A nanobody against N-(5'-phosphoribosyl)anthranilate isomerase

The target was N-(5'-phosphoribosyl)anthranilate isomerase from Coriobacteriia.

Target sequence: MSRDEDIAAVNDAGPDLCGFVINFPRSPRSVSPESLGRLVGELDETILAVGVFVDQPATFVAQVAHDLVDVVQLHGSERNSYITRLRTLTDAPIIQAFRVRTNADVMRANASFADLVLLDNGWGTGRSFDWSLIGGIRRPFMLAGGLTADNVAGAVGALSPWGVDMSSGIETDGRKDPQKIKAATQAARGALR

Starting nanobody, numbered sequentially along the chain: QVQLVESGGGLVQAGGSLRLSCAASGSILGINITGWYRQAPGKQRELVATIFPDDSANYADSVKGRFTISRDNAKNTVYLQMNSLKPEDTAVYYCRHLEIGRGRFRVYWGQGTQVTVSS

Predicted starting complex, target first:
């Protein structure tokens, strides 16, 4: 989320979590810490703000978690030693994302010191192959990658994730679509019951 | 609010065993992830073991094969069985609960229990 009108749509839809990509210039969704403070201030207090970071210094991540967001999501190449250090700097819950292409990726996710892992299905290897790999997960996980209101129930039924993450599936023409946000939130809640 | 009380620490000879307990009081809502952490003097607090809601577990390499984390949901208690203790295991051991519920991530720490392993 990166605009004021996006926050209004999120507040109306009422998801459990709202992610903000922070200081990643290669992402069109990236926000500065200054803009983040304003956007989080508009967010309904029942919705947790998630800071999404890519290979940022642990001190910076901890500072943002102290001031601006409720949850840290690591989306880079961060290792367990980084997470150990980050935990000395902040008590914020930590999600670590993994793009799953091989069994080695599942083993890294299983061994992560993060609180939760997010598994990105990417669609690069096909559903049956990806589902076989995800069967090796031995901890609660969030599922991401290509999820929409139309397919989320099927994915939840097949894979039994703890939660789901949607980004492009809630957009129209590259902008967040309030109706898709609401539909996706409702579909995910119904399926995850 | 949740309060965590660790117990079971103490002085033990190298090669010995201890079982730590982390008892939770108060309302526990949603899904819980519980971990044991330890902090030796002058060192960073580090993860020792985590137990997930489905009773699966993760262990730090330094304790794998020697420590076992388990849970008794009826007593709201998580245990850390520590076998083949080494002087390097000497630390204050902390229990951490992460409560995950709708609109809510809450972290709770216990006060810690001292484990001292003599050579």
């Amino acid at each position: 989320m990166s605009r004021d009108e996006d926050i209004a749509a999120v507040n109306d839809a009422g998801p459990d979590l709202c992610g903000f990509v922070i200081n990643f210039p290669r992402s069109p969704r990236s926000v500065s810490p200054e803009s983040l403070g304003r956007l989080v201030g508009e967010l309904d207090e029942t919705i947790l703000a998630v800071g999404v970071f890519v290979d940022q210094p642990a001190t910076f991540v901890a500072q943002v978690a102290h001031d601006l967001v409720d949850v840290v999501q690591l989306h880079g190449s961060e290792r367990n030693s980084y997470i150990t250090r980050l935990r000395t700097l902040t008590d914020a819950p930590i999600i670590q994302a993994f793009r799953v292409r091989t069994n080695a990726d599942v083993m890294r996710a299983n061994a992560s010191f993060a609180d939760l892992v997010l598994l990105d299905n990417g669609w690069g290897t096909g559903r049956s192959f990806d589902w076989s790999l995800i069967g090796g997960i031995r901890r609660p996980f969030m599922l991401a990658g290509g999820l929409t209101a139309d397919n989320v129930a099927g994915a939840v039924g097949a894979l039994s994730p703890w939660g789901v993450d949607m980004s492009s599936g809630i957009e129209t023409d590259g902008r967040k679509d309030p109706q898709k946000i609401k539909a996706a939130t409702q579909a995910a809640r119904g399926a995850l019951r | 609010q949740v309060q965590l009380v660790e117990s079971g620490g103490g002085l033990v000879q190298a090669g010995g065993s201890l079982r730590l307990s982390c008892a939770a009081s108060g309302s526990i809502l949603g899904i819980n992830i519980t971990g044991w952490y330890r902090q030796a003097p002058g060192k960073q607090r580090e993860l020792v073991a985590t137990i997930f809601p489905d009773d699966s577990a993760n262990y730090a390499d330094s304790v794998k094969g020697r420590f076992t984390i388990s849970r008794d949901n009826a007593k709201n208690t998580v245990y850390l069985q520590m076998n083949s203790l080494k002087p390097e295991d000497t630390a204050v051991y902390y229990c951490r609960h992460l409560e995950i519920g709708r609109g809510r991530f809450r972290v709770y720490w216990g006060q810690g229990t001292q484990v001292t392993v003599s050579s």

All structures and binding effects here are model predictions, and experiments might show something different.

We begin with R96V+G103V+R104I+F105I, all in CDR3, with which predicted binding worsened sharply. In the starting design, our template, R96 formed a salt bridge with target D115, while F105 lay against a hydrophobic patch of target L48, V71, P93, L116 and W162. G103 and R104 only grazed the surface. The mutant could not be placed reliably. Losing the charge pair and the aromatic ring probably mattered, though we cannot divide the blame.

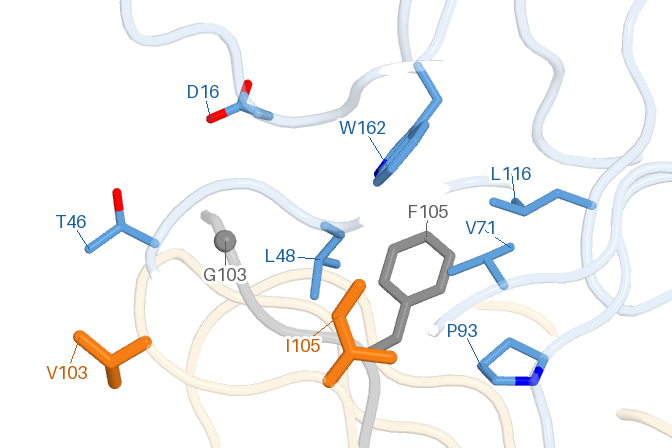
F105I and G103V, overlaid on the template's pose near target L48, V71, P93, L116 and W162, with old side chains gray, new ones orange and target residues blue. These views use one predicted model apiece and draw its polar contacts as dashes; the discussion ignores those that don't recur across predictions.

With R96T+R102K, the modelled hold of the binder on the target loosened greatly. Threonine could not replace the salt bridge to target D115. Lysine kept the charge that had paired R102, also in CDR3, with target D16, but had less reach. No dependable pose emerged to show which mattered more.

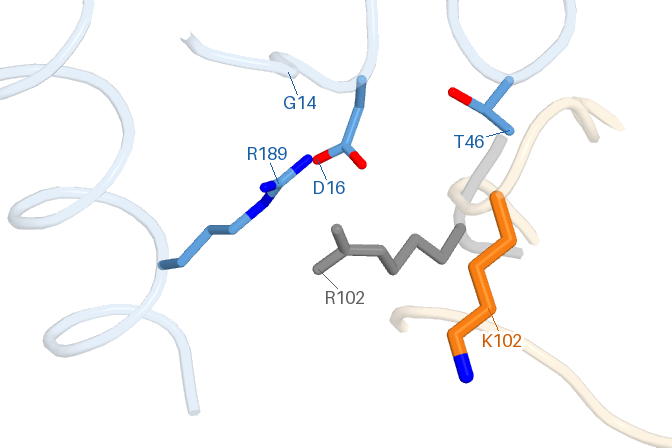
R102K beside target D16, T46 and R189.

With L98E+R104K, the predicted affinity of the binder for the target fell. L98 in CDR3 had rested on target P93 and D115, whereas R104 only brushed target L48. The mutant's placement was uncertain, but a glutamate next to an aspartate, where a hydrophobic side chain had been, seems the likelier problem.

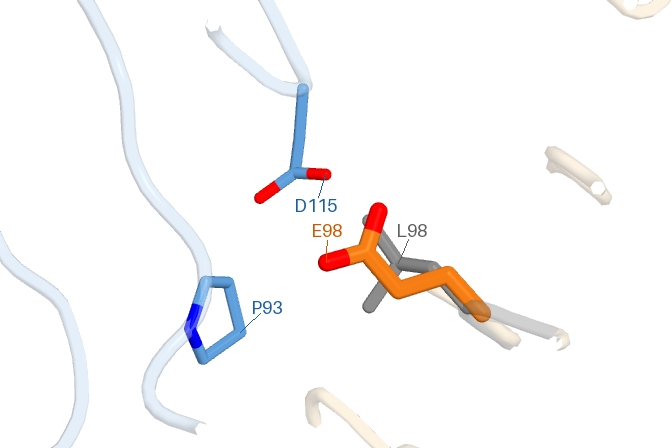
L98E beside target P93 and D115.

In silico, N58F+R102G lowered affinity for the target. N58 in CDR2 had made a hydrogen bond to the backbone of target N110, which phenylalanine cannot offer, and glycine removed the partner of target D16. Either could have contributed, and the model gave no trustworthy complex to examine.

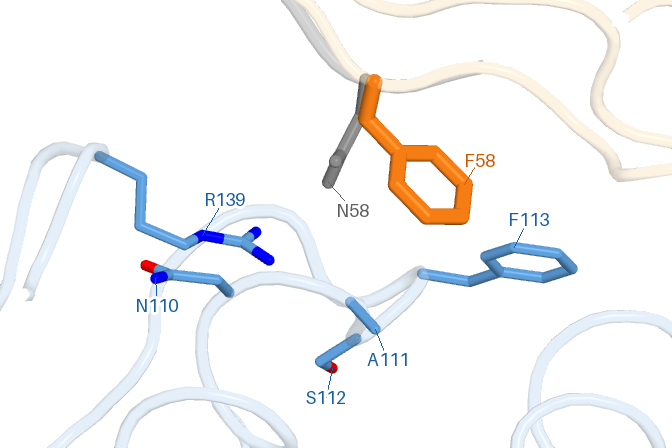
N58F near target N110, A111, F113 and R139.

Under F52W+I100T, predicted affinity for the target went up. In CDR2, W52 kept the phenylalanine's packing against target R139 and P140 and added a hydrogen bond to the backbone of target D115, as an indole NH can. In CDR3, the smaller T100 still touched target W162 but gave up target L116, which binder I33 now contacted. The new hydrogen bond was a plausible source of the gain, and this mutant became the template.

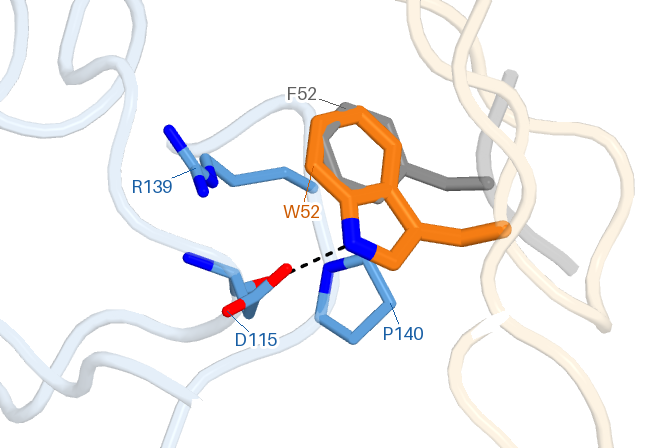
F52W beside target D115, R139 and P140.

Predicted binding with R96K+G103E worsened dramatically, and no reliable pose was found. Lysine preserved the charge, but perhaps not the geometry of arginine's pairing with target D115. Glutamate, meanwhile, put bulk and charge where a glycine had skimmed target T46 and L48. Three different replacements of R96 had now accompanied large losses, though none was tested alone.

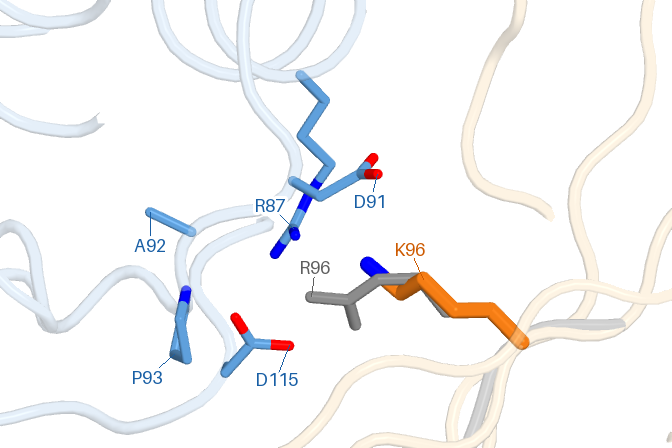
R96K, overlaid on the template's pose near target R87, D91 and D115.

With N58V+V107L, the computed hold on the target was essentially unchanged. V58 traded the hydrogen bond to target N110 for nonpolar packing on target A111 and F113. In CDR3, L107 kept the valine's contact with target D91 but left target P93, and binder I33 picked up target D115. Gains and losses may have cancelled, and the template stayed as it was.

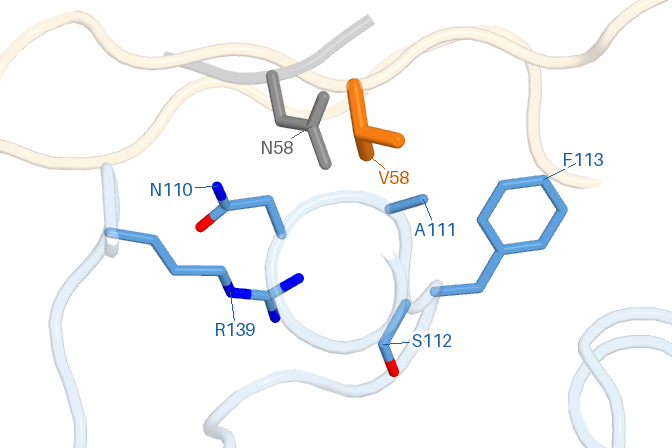
N58V near target N110, A111 and F113.

With W52F+V107L, the predicted affinity fell. F52 still lay on target R139 and P140 but could not make the hydrogen bond to the backbone of target D115, and L107 again lost target P93. Compared with the previous mutant, this suggested that the tryptophan, the valine at binder position 58, or both had been useful.

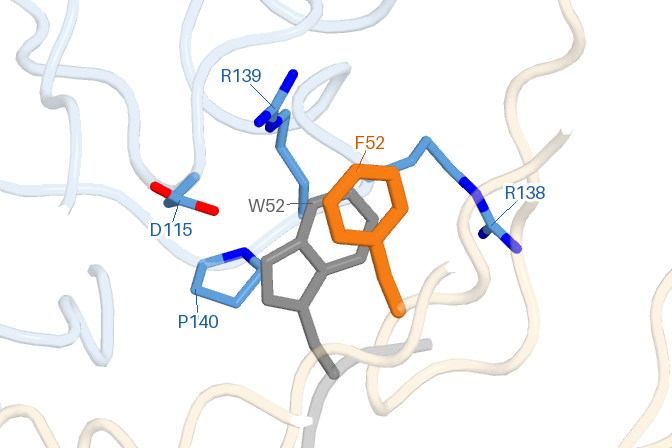
W52F beside target D115, R139 and P140.

In silico, W52F+D54G+N58V+T100I raised affinity for the target. F52 again lacked the hydrogen bond, but I100 took target L116 back from binder I33, and V58 packed on target A111 and F113. G54 in CDR2 lost the aspartate's faint contact with target P140. Elsewhere, I31 in CDR1 met target P140 and W162, and framework R45 formed a hydrogen bond to the backbone of target R87.

This became the template. Two of its substitutions were reversions, so it differed from the start only by D54G+N58V. That pair was therefore favorable in the model, perhaps through the valine's packing or a more accommodating CDR2 turn, and tryptophan at position 52 was not required.

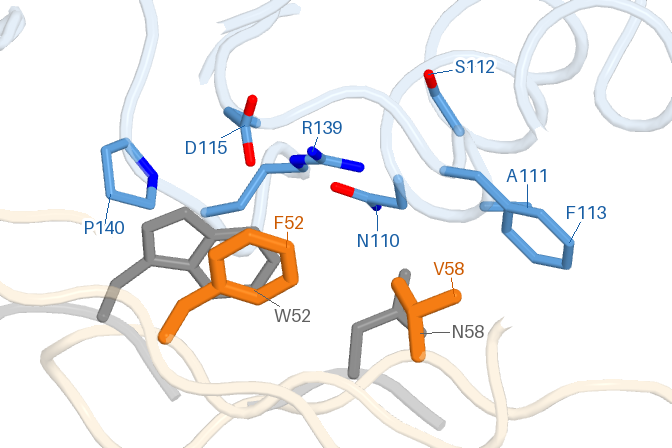
W52F and N58V near target A111, F113, D115, R139 and P140.

Under I31W+F52V, computed affinity went down. W31 touched the same target residues as the isoleucine, P140 and W162, and V52 still reached target R139 and P140. Binder R45, however, lost its hydrogen bond to target R87. The contacts explain little here, though a small branched side chain probably covered the arginine and proline less well than a ring.

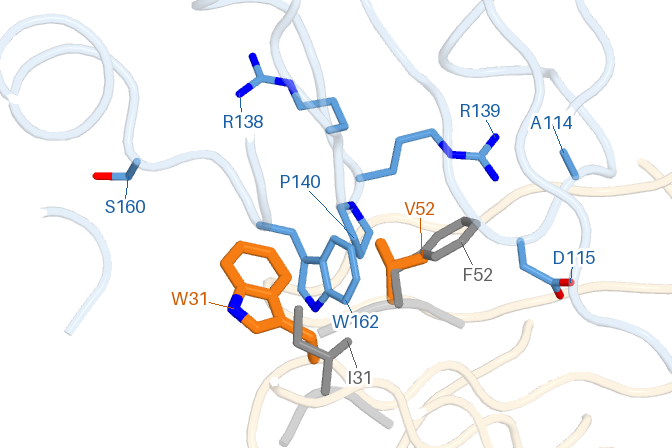
F52V and I31W near target R139, P140 and W162.

Modelled binding with S56T+V107F worsened. In CDR2, T56 retained both the serine's packing on target R138 and its hydrogen bond to that residue's backbone. F107 left target P93 for target D91, and the hydrogen bond from binder R45 disappeared. The bulky ring is the more natural suspect, but neither substitution was isolated.

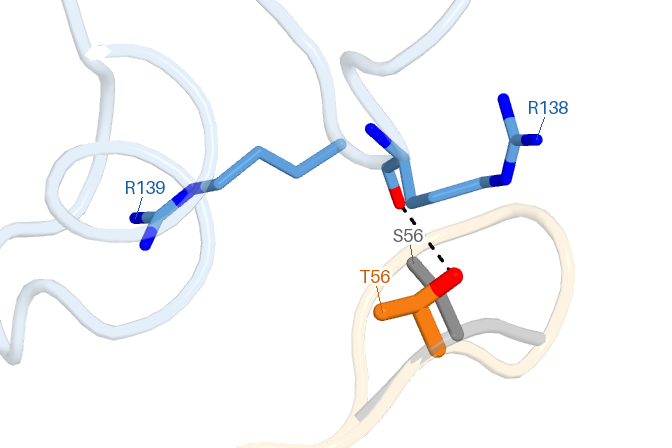
S56T beside target R138 and R139.

With F52D+R102D, the predicted hold on the target loosened greatly. D52 touched only target P140 and made no salt bridge with target R139, despite their opposite charges. D102 had no lasting contact, whereas the arginine had paired with target D16, which would be expected to repel an aspartate. Binder P53 and R45 also lost contacts. Escaping the like charge of target R189 near position 102 evidently did not compensate.

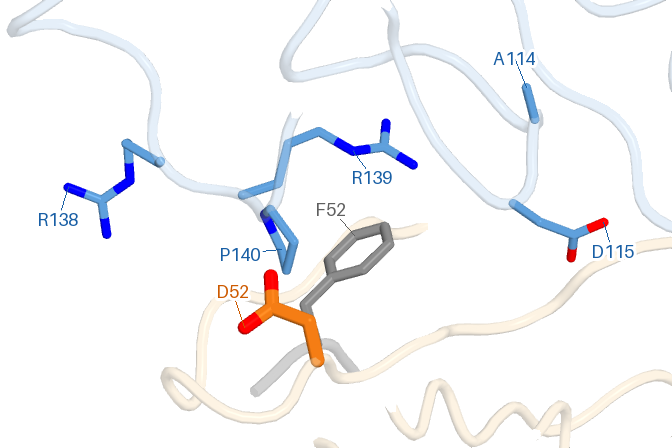
F52D near target D115, R139 and P140.

With S56D+I100L, the computed affinity stayed about where it was. D56 still lay against target R138, though without the backbone hydrogen bond, and L100 covered target L116 and W162 as isoleucine had. Binder I31 slipped off target P140. Both substituted positions seemed to allow some latitude, and the template was kept.

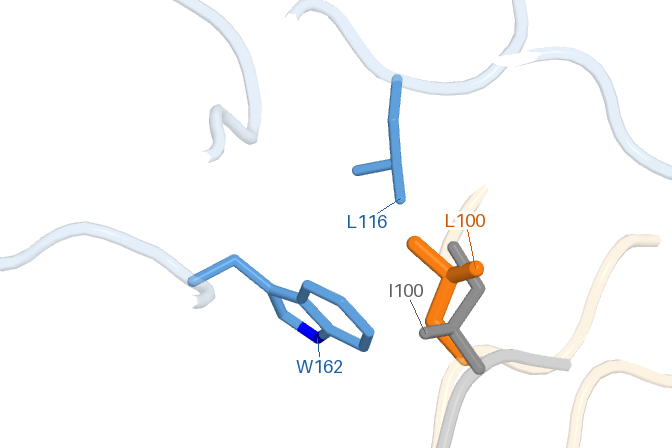
I100L beside target L116 and W162.

In silico, I31A+G103T made little difference to affinity. A31 no longer reached target P140 or W162, and binder I100 lost target L116. T103, like the glycine, only skirted target D16, T46 and L48. The packing of I31 thus looked dispensable, and position 103 could accept a small side chain. Neither substitution was carried forward.

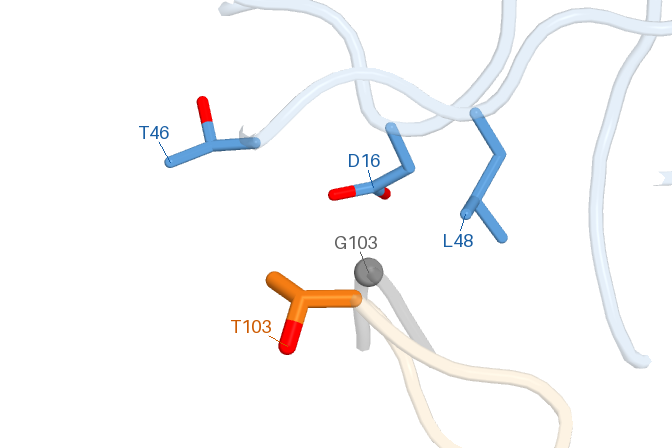
G103T near target D16, T46 and L48.

Under I31A+F52L+I100D+F105Q, predicted affinity went down steeply, leaving no credible pose. I31A had just been tolerated, which pointed to the others. L52 removed the ring from target R139 and P140, while D100 and Q105 put charged and polar groups where hydrophobic ones had covered target L116 and W162. Burying such groups without partners is costly, and that may explain much of the loss.

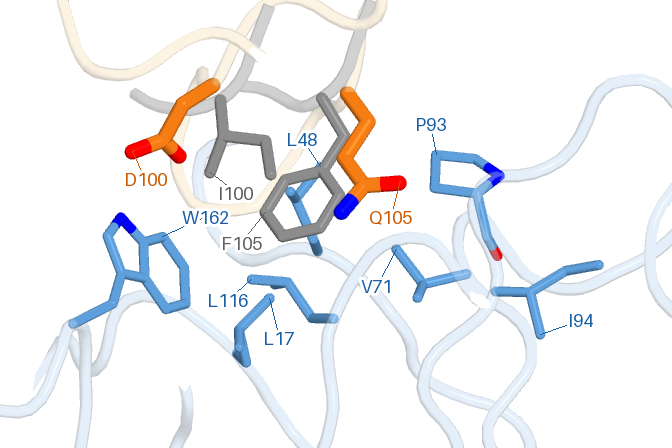
F105Q and I100D, overlaid on the template's pose near target L48, V71, P93, L116 and W162.

Predicted binding with I28D+V107L improved. Position 28 in CDR1 made no persistent target contact before or after, and L107 exchanged target P93 for target D91. The surroundings changed more: binder R45 gained a salt bridge with target D91, R102 a hydrogen bond to the backbone of target W162, and I100 moved from target L116 to P140, while I31 lost its contacts. V107L had already appeared in a neutral and a weaker mutant, so it cannot simply be credited. The pair may have acted indirectly, by resettling the loops, and both were kept.

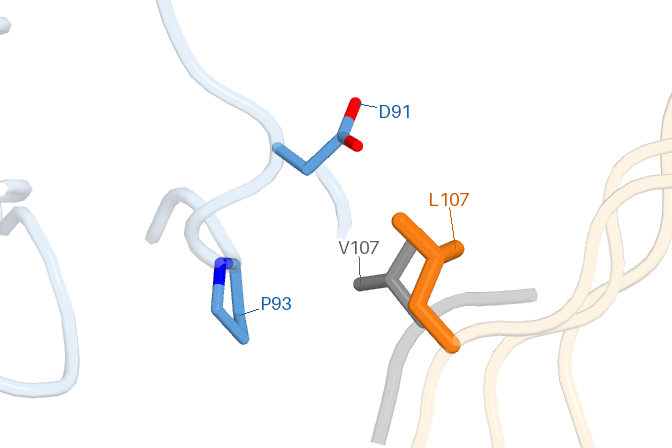
V107L beside target D91 and P93.

That mutant was the best overall, carrying I28D+D54G+N58V+V107L relative to the start. It was predicted to bind far better than the starting nanobody, with moderate confidence in the modelled interface.

Final sequence: QVQLVESGGGLVQAGGSLRLSCAASGSDLGINITGWYRQAPGKQRELVATIFPGDSAVYADSVKGRFTISRDNAKNTVYLQMNSLKPEDTAVYYCRHLEIGRGRFRLYWGQGTQVTVSS

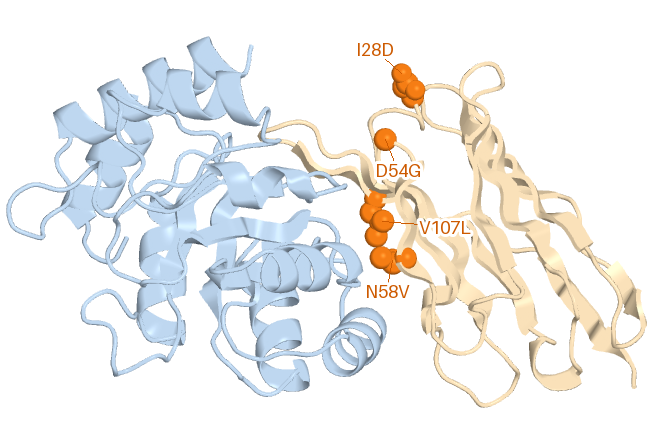
The final complex, with the target pale blue, the binder pale orange and side chains that differ from the start as orange spheres.

So what does this target want? The predictions favor hydrophobic cover from CDR3: phenylalanine at 105 on the target patch of L48, V71, P93, L116 and W162, leucine at 98 on target P93, and isoleucine or leucine at 100 by target W162, although threonine served in one template. They favor arginine at 96, paired with target D115, and at 102, beside target D16. In CDR2, they favor an aromatic ring at 52 over target R139 and P140, and valine at 58 on target A111 and F113, alongside glycine at 54. Framework Y37, Q44, R45 and L47 completed the interface at target R87, T88, D91 and F113, but were never varied.

Binder positions 31, 56 and 103 tolerated some change, and leucine at 107 helped, if at all, only in context. The predictions argue against replacing R96, even with lysine, against acidic residues at 52, 98, 100 or 102, and against giving up the rings at 52 and 105. Since substitutions always came in groups, each of these preferences remains an inference.